Scientist: The target is limonene-1,2-epoxide hydrolase from Pseudomonadota: MSANTDVVDAFVAAWNARDFDRLMSFFDAESFYHNLPLDPVTGTEAIRGVLEMFFNSASEIDWVMHGIAETPSGTVLTERTDRFLINGQWLELPVMGAFEIDGSIIRAWRDYFDLKKFEADMARVSG

The starting minibinder is: SRRARHEFADKVARVAYEAVIEVVNEYPDLSFEELERRVIARHHAEFARRYGNAFGDLEIDEDALRRLVREWVDLYKLLFGRR

Predicted complex (target, then binder):
Amino acid sequence: MSANTDVVDAFVAAWNARDFDRLMSFFDAESFYHNLPLDPVTGTEAIRGVLEMFFNSASEIDWVMHGIAETPSGTVLTERTDRFLINGQWLELPVMGAFEIDGSIIRAWRDYFDLKKFEADMARVSG
Amino acid sequence: SRRARHEFADKVARVAYEAVIEVVNEYPDLSFEELERRVIARHHAEFARRYGNAFGDLEIDEDALRRLVREWVDLYKLLFGRR
């Protein structure tokens, strides 16, 4: 366990607690966020927009951490299943994530996932 | 200054986010290209109304704005466009 993995654990806990103010406290004007199948965004308000869209799409959020590790360079790697309750149905998205941490700030956050699976699952739960 | 540039970028992003939601909700059946054009027009009108000359010589990076709008229109429709 390390200081950097503690930051990422706290970030995931904020998602599960639906504590949006706490979520946004991990970012600043230079923070970088990239859902790899999509385009990246930089800065607090651009990140807020993306997070608000996900946050508001679901009535429950349950991000399940399967593994967490820190590389020699300090980057935190996660294997997760991000679960969202949408229209009474659970959507489950397997995600590999990379987090670059600067103190208590997420300097960069990259999530890798299968966009076609996500699109198909969204169609199912919307259905 | 760096702080002023960050504040400007944040305000541009905030107004763009609001414009995306308004336009996509108002015109859910328009093509992506039509939605993008309406969002950009609404952004510029609202930014000018809200901030006028507050940011002096800073200019909106139009290419960056279009990329951000494209991303948000796609994401918003993916998450909410089932209506």

Every structure and binding outcome here is a computed prediction, not a measurement.

The first step makes R14Y and R82L in the binder. R14 forms a salt bridge with the target's E45, near its like-charged R48, while R82 grazes target S126. Is this version a better binder than the start?

Colleague: No, it's predicted to be far poorer, so the start remains the current lead. No reliable bound pose emerges. Losing the salt bridge may contribute, but the two changes can't be separated.

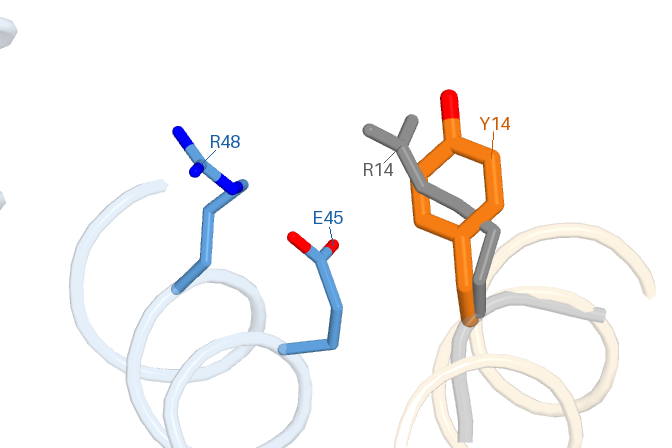
R14Y laid onto the earlier pose, with the old side chain gray, the new one orange, and target E45 and R48 blue. Each close-up shows one of several predicted models, with close polar atoms joined by dashes; the text follows the consensus of the predictions, so the two can differ.

Scientist: Next come Y17H and L79R. Y17, in helix 1, rests on target G49, E52 and M53; L79, in helix 3, meets target M53, F54, S57, F118 and M122. Do they weaken binding?

Colleague: Yes, predicted binding is far weaker, with no dependable pose. Arginine probably puts a charge in a largely nonpolar pocket, though Y17H may also cost packing.

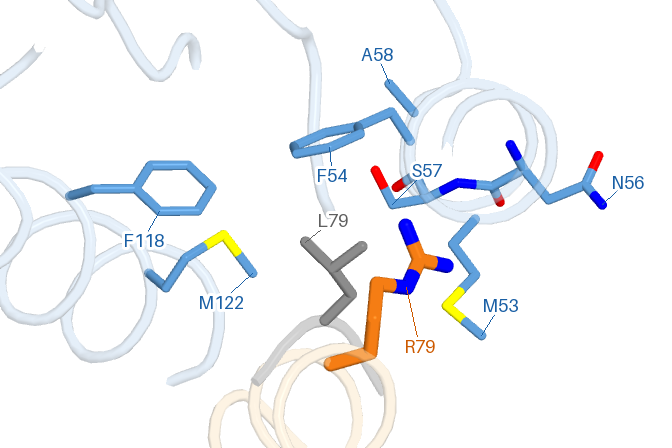
L79R laid onto the earlier pose, near target M53, F54, F118 and M122.

Scientist: The binder's F80 lies against target M53, N56 and S57. Is the F80E variant a weaker or stronger partner?

Colleague: Much weaker, the prediction suggests, and its placement is uncertain. A charged glutamate is probably a poor substitute for a ring covering methionine.

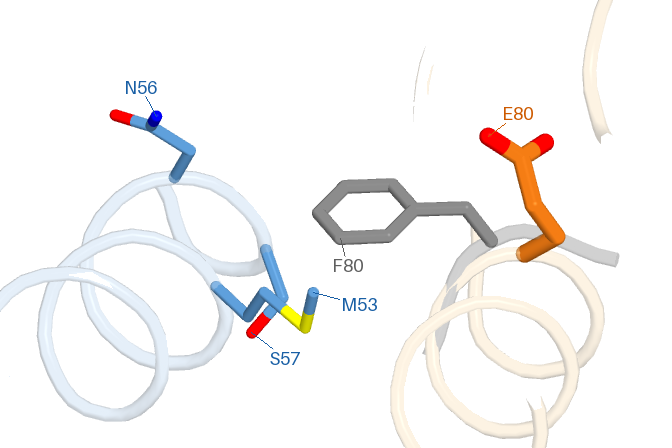
F80E laid onto the earlier pose, beside target M53, N56 and S57.

Scientist: W72Y replaces a helix 3 tryptophan touching target A46, G49 and M53. Is that better than the current lead?

Colleague: Yes, it's predicted to be far better and becomes the lead. Y72 hydrogen-bonds to the target backbone at E45 and A46 and contacts G49, V50 and M53. Binder E71 also reaches target V41. The smaller ring likely fits this helix better, with its hydroxyl adding an anchor.

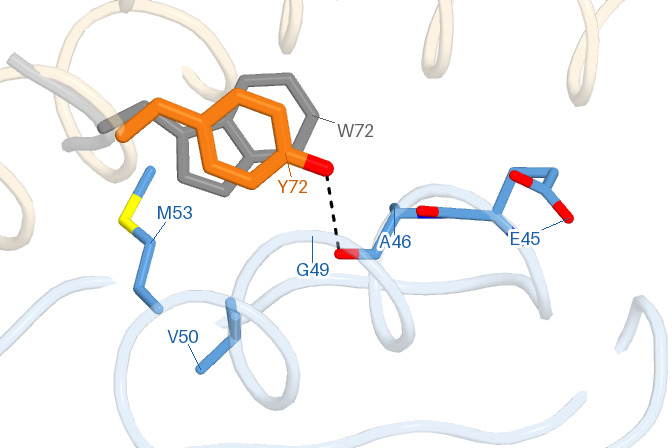
W72Y with target E45, A46, G49, V50 and M53.

Scientist: Now D74F and R82N. D74, in helix 3, sits near the target's like-charged D39, and R82, in the tail, hydrogen-bonds to the backbone of target S126. Do these make the binder weaker?

Colleague: No, stronger in the prediction, and both carry forward. F74 contacts target L38 and L115, while N82 only brushes S126. Binder L75 gains target L38, though a few packing contacts elsewhere disappear. Trading repulsion for nonpolar contact plausibly helps, but neither change is tested alone.

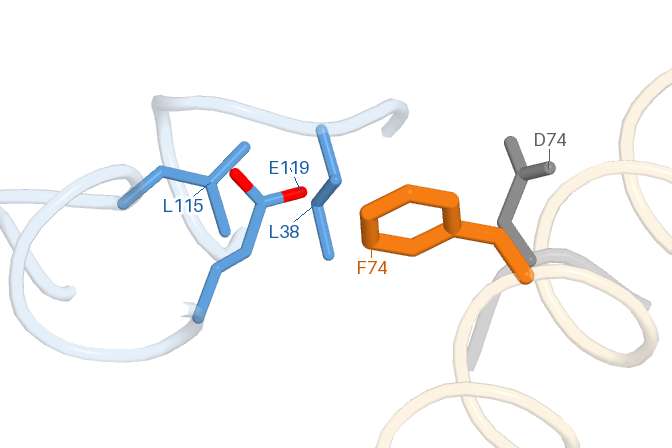
D74F with target L38, L115 and E119.

Scientist: L78Q comes with F80V. L78 touches target F118, E119 and M122, and F80 covers target M53, N56 and S57. Is this partner weaker or stronger?

Colleague: Far weaker, as modelled. Q78 keeps M122 and makes a backbone hydrogen bond to S126, but V80 has no lasting contact. Binder F74 and L75 pick up target F118, while binder D10 loses a backbone bond to target E45. Shedding nonpolar surface likely outweighs the gains.

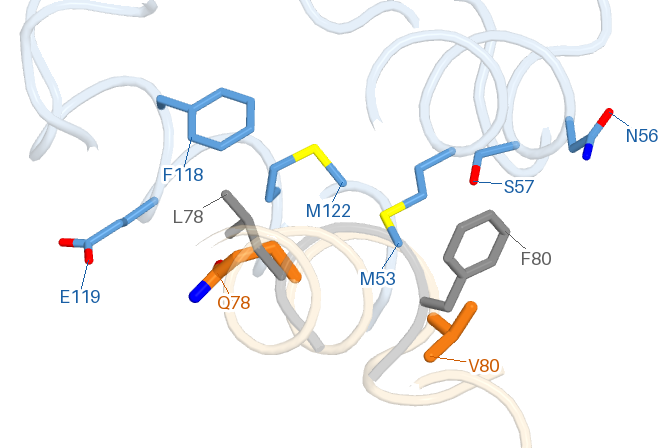
L78Q and F80V with target M53, N56, S57, F118, E119 and M122.

Scientist: F74Y adds a hydroxyl to the ring lying on target L38 and L115. Does it beat the current lead?

Colleague: No, they're predicted to be on par, so F74 stays. Tyrosine keeps both contacts and hydrogen-bonds to target E119. That bond may merely repay the cost of displacing water.

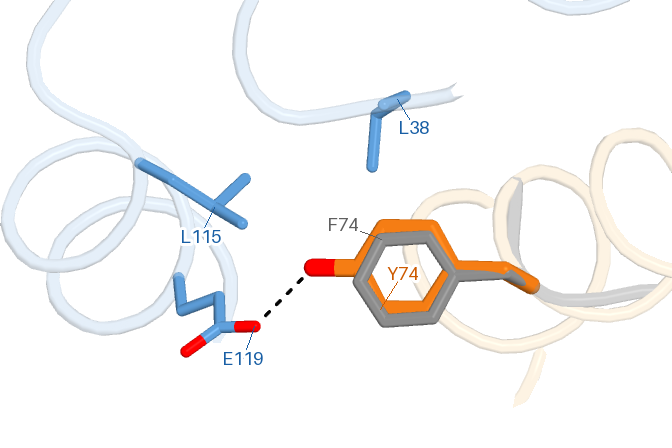
F74Y with target L38, L115 and E119.

Scientist: Binder R2, early in helix 1, just grazes target E30. Does R2K weaken binding?

Colleague: No, predicted binding is about unchanged, and R2 stays. Lysine forms a salt bridge with E30, perhaps too exposed to add much.

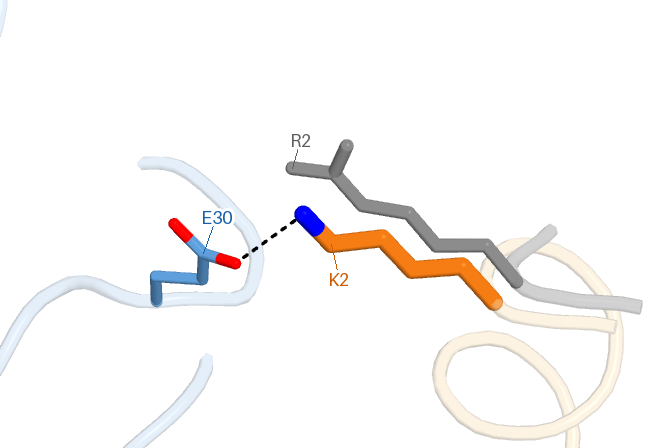
R2K with target E30.

Scientist: Then L79M with N82Y. L79 sits among target M53, F54, S57 and M122, and N82 brushes target S126. Weaker or stronger?

Colleague: Weaker, by the prediction. M79 keeps those neighbours and adds F118, and Y82 settles against S126, but binder E71 loses its hydrogen bond to the backbone of target D39. That loss or methionine's flexibility could matter; the contacts give no clear explanation.

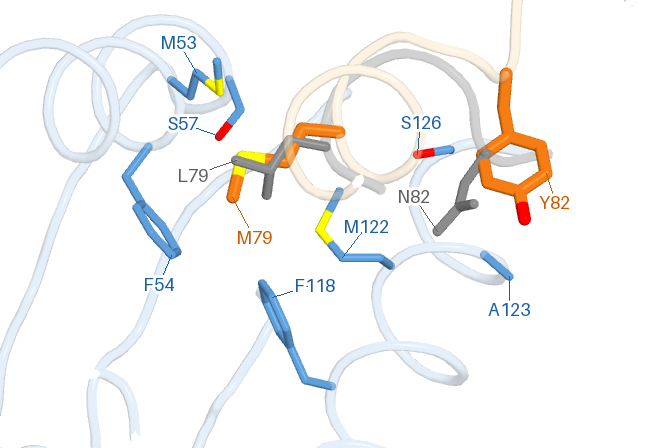
L79M and N82Y with target M53, F54, S57, F118, M122 and S126.

Scientist: D10S and L79G alter that same leucine and a helix 1 aspartate that touches target E45 and hydrogen-bonds to its backbone. Is this version better?

Colleague: No, it's expected to bind far more poorly, and no convincing pose emerges. Glycine probably empties the pocket and loosens the helix, though D10S may share responsibility.

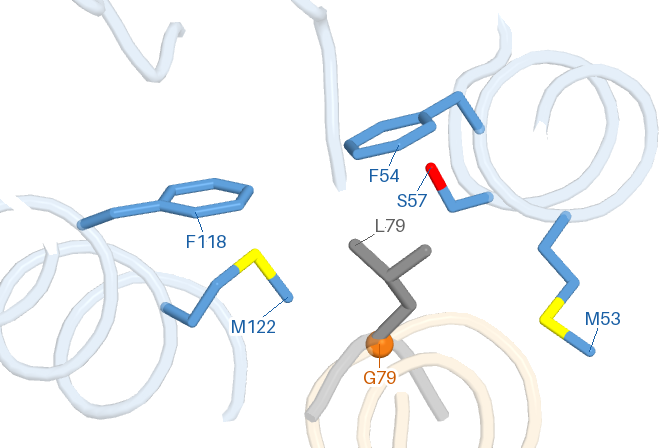
L79G laid onto the earlier pose, among target M53, F54, S57, F118 and M122.

Scientist: Next are D10A and Y72P. D10 holds target E45, while Y72 bonds to the backbone of target A46 and lies across A46, G49, V50 and M53. Do they weaken the binder?

Colleague: Yes, greatly, in the prediction, leaving no trustworthy pose. Proline removes the ring and likely distorts helix 3, and alanine's side chain can't hydrogen-bond. Either could contribute.

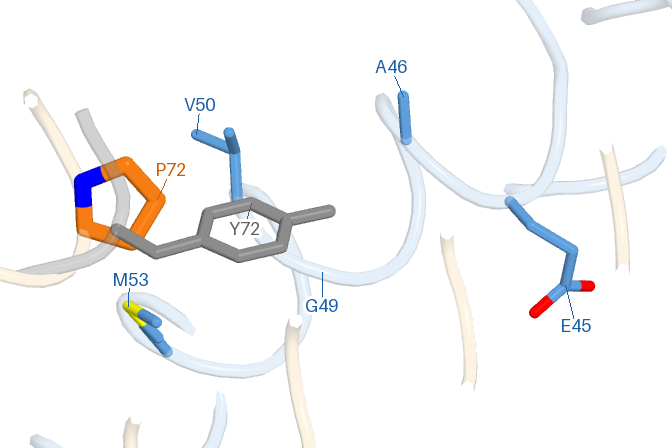
Y72P laid onto the earlier pose, beside target E45, A46, G49, V50 and M53.

Scientist: Binder A13, in helix 1, nestles against target E45 and A46. Does A13F give a weaker or stronger partner?

Colleague: A far weaker one, as computed. F13 touches the same residues, but binder D10 loses its backbone bond to E45. The ring may be too bulky for the helices to sit closely.

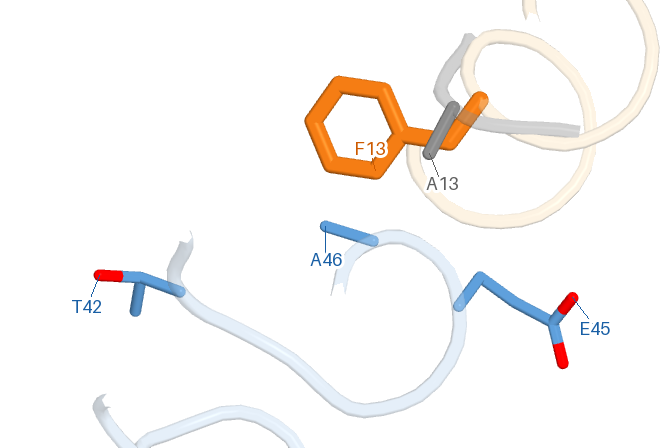
A13F with target T42, E45 and A46.

Scientist: Now L68Y and N82Q. L68, in helix 3, contacts target V41 and A46, and N82 skims target S126. Is this better than the current lead?

Colleague: No, it's predicted to be far poorer. Y68 keeps both contacts and bonds to the backbone of target T42, while Q82 grazes target M122, A123 and S126. Binder D10 again loses its bond to E45, which may indicate crowding, though L68Y isn't isolated.

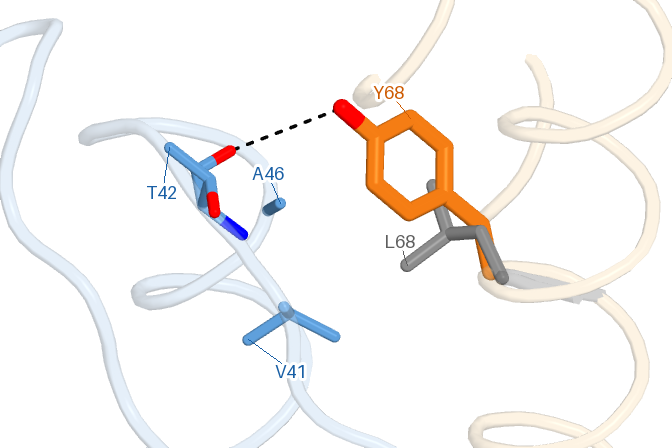
L68Y with target V41, T42 and A46.

Scientist: In the current lead, R14 forms a salt bridge with target E52. Does R14K make binding weaker?

Colleague: No, modelled binding is much the same, and R14 stays. Lysine only brushes target E45, so the bridge seems dispensable here.

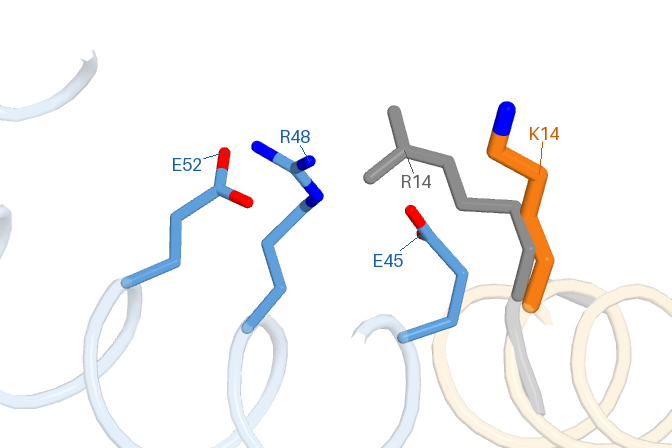
R14K with target E45, R48 and E52.

Scientist: N82Q and R83L change the tail, where both residues graze target S126 and R83 also skims target M122. Weaker or stronger?

Colleague: Weaker, the prediction indicates. Neither new residue holds a contact, although binder R14 gains a salt bridge with target E45. Losing such faint contacts doesn't readily explain the drop.

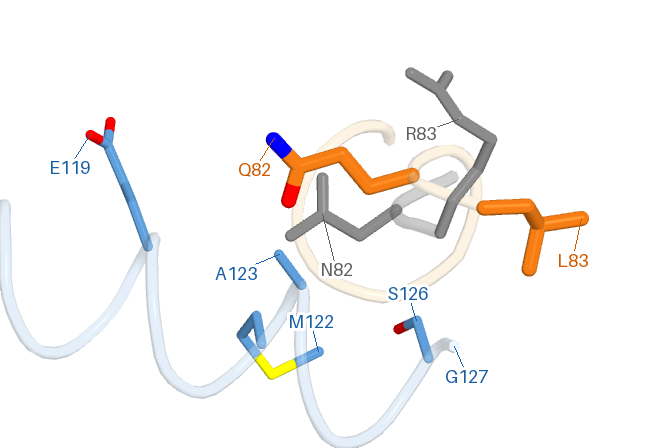
R83L and N82Q with target E119, M122, A123, S126 and G127.

Scientist: A54E changes a binder loop residue with no stable target contact, and N82G changes one brushing target S126. Is that version better?

Colleague: No, they're computed to be about level, and the lead stands. Binder E54 still makes no lasting contact and G82 still grazes S126, so the interface probably changes little.

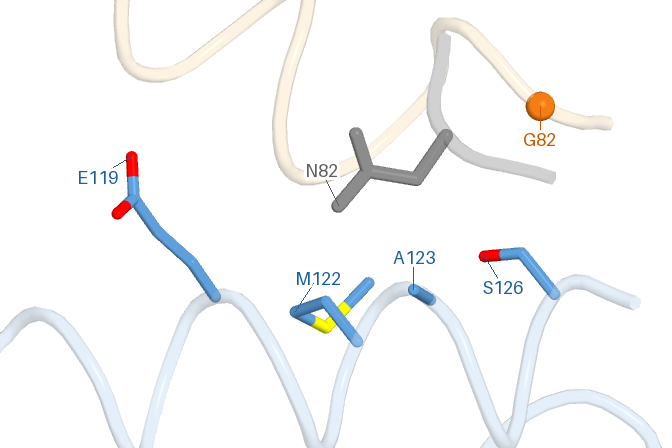
N82G with target E119, M122, A123 and S126.

Scientist: Y72F and L79F change the tyrosine bonded to target A46 and the leucine among target M53, F54, S57 and M122. Do they weaken binding?

Colleague: Yes, predicted binding is weaker. F72 keeps target G49, V50 and M53 but loses A46 and its hydrogen bond. F79 adds target F118, and binder Y17 bonds to target E52. The missing hydroxyl or extra bulk at 79 may outweigh those gains.

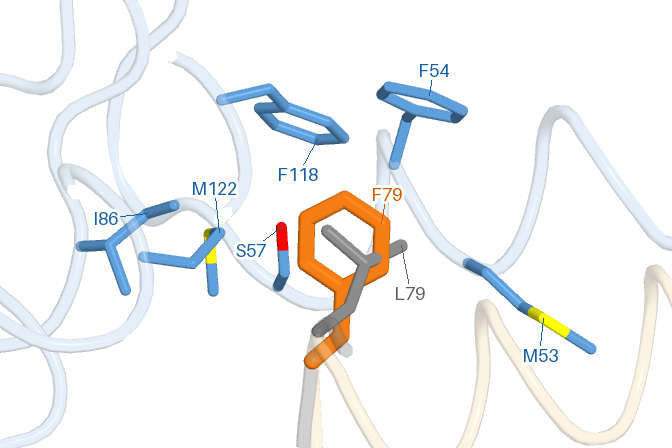
L79F with target M53, F54, S57, I86, F118 and M122.

Scientist: Which design is best overall?

Colleague: The one carrying W72Y, D74F and R82N, predicted to bind far better than the start, with a confidently modelled interface: SRRARHEFADKVARVAYEAVIEVVNEYPDLSFEELERRVIARHHAEFARRYGNAFGDLEIDEDALRRLVREYVFLYKLLFGNR

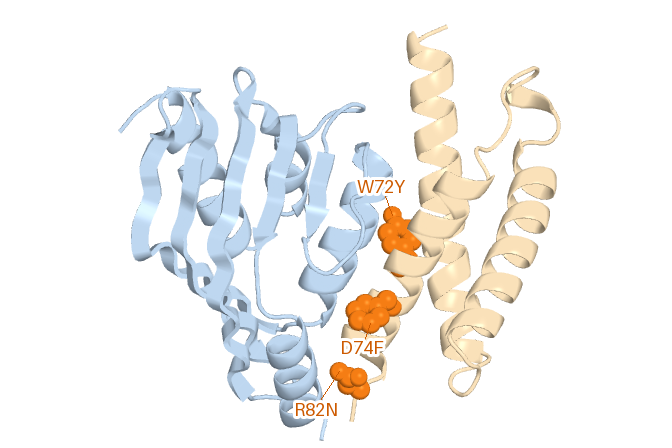
The final complex, with the target pale blue, the binder pale orange, and side chains differing from the start as orange spheres.

Scientist: What does this target want from a binder?

Colleague: The predictions favor a largely nonpolar face on helix 3. Tyrosine at binder position 72 has the clearest support, lying across target G49, V50 and M53 while bonding to the backbone. Position 74 suits phenylalanine or tyrosine against target L38 and L115. Leucines at 75, 78 and 79 cover the patch around target F54, F118 and M122, and phenylalanine at 80 covers target M53. On helix 1, the predictions favor a small residue at 13, with D10 bonded to target E45 and Y17 resting nearby, though the evidence for those two comes from paired changes.

They disfavor charged or smaller side chains at 79 and 80, proline or glycine in helix 3, and bulk at 13 and possibly 68, again often on paired evidence. Extra polar contacts at the rim bring no clear predicted gain.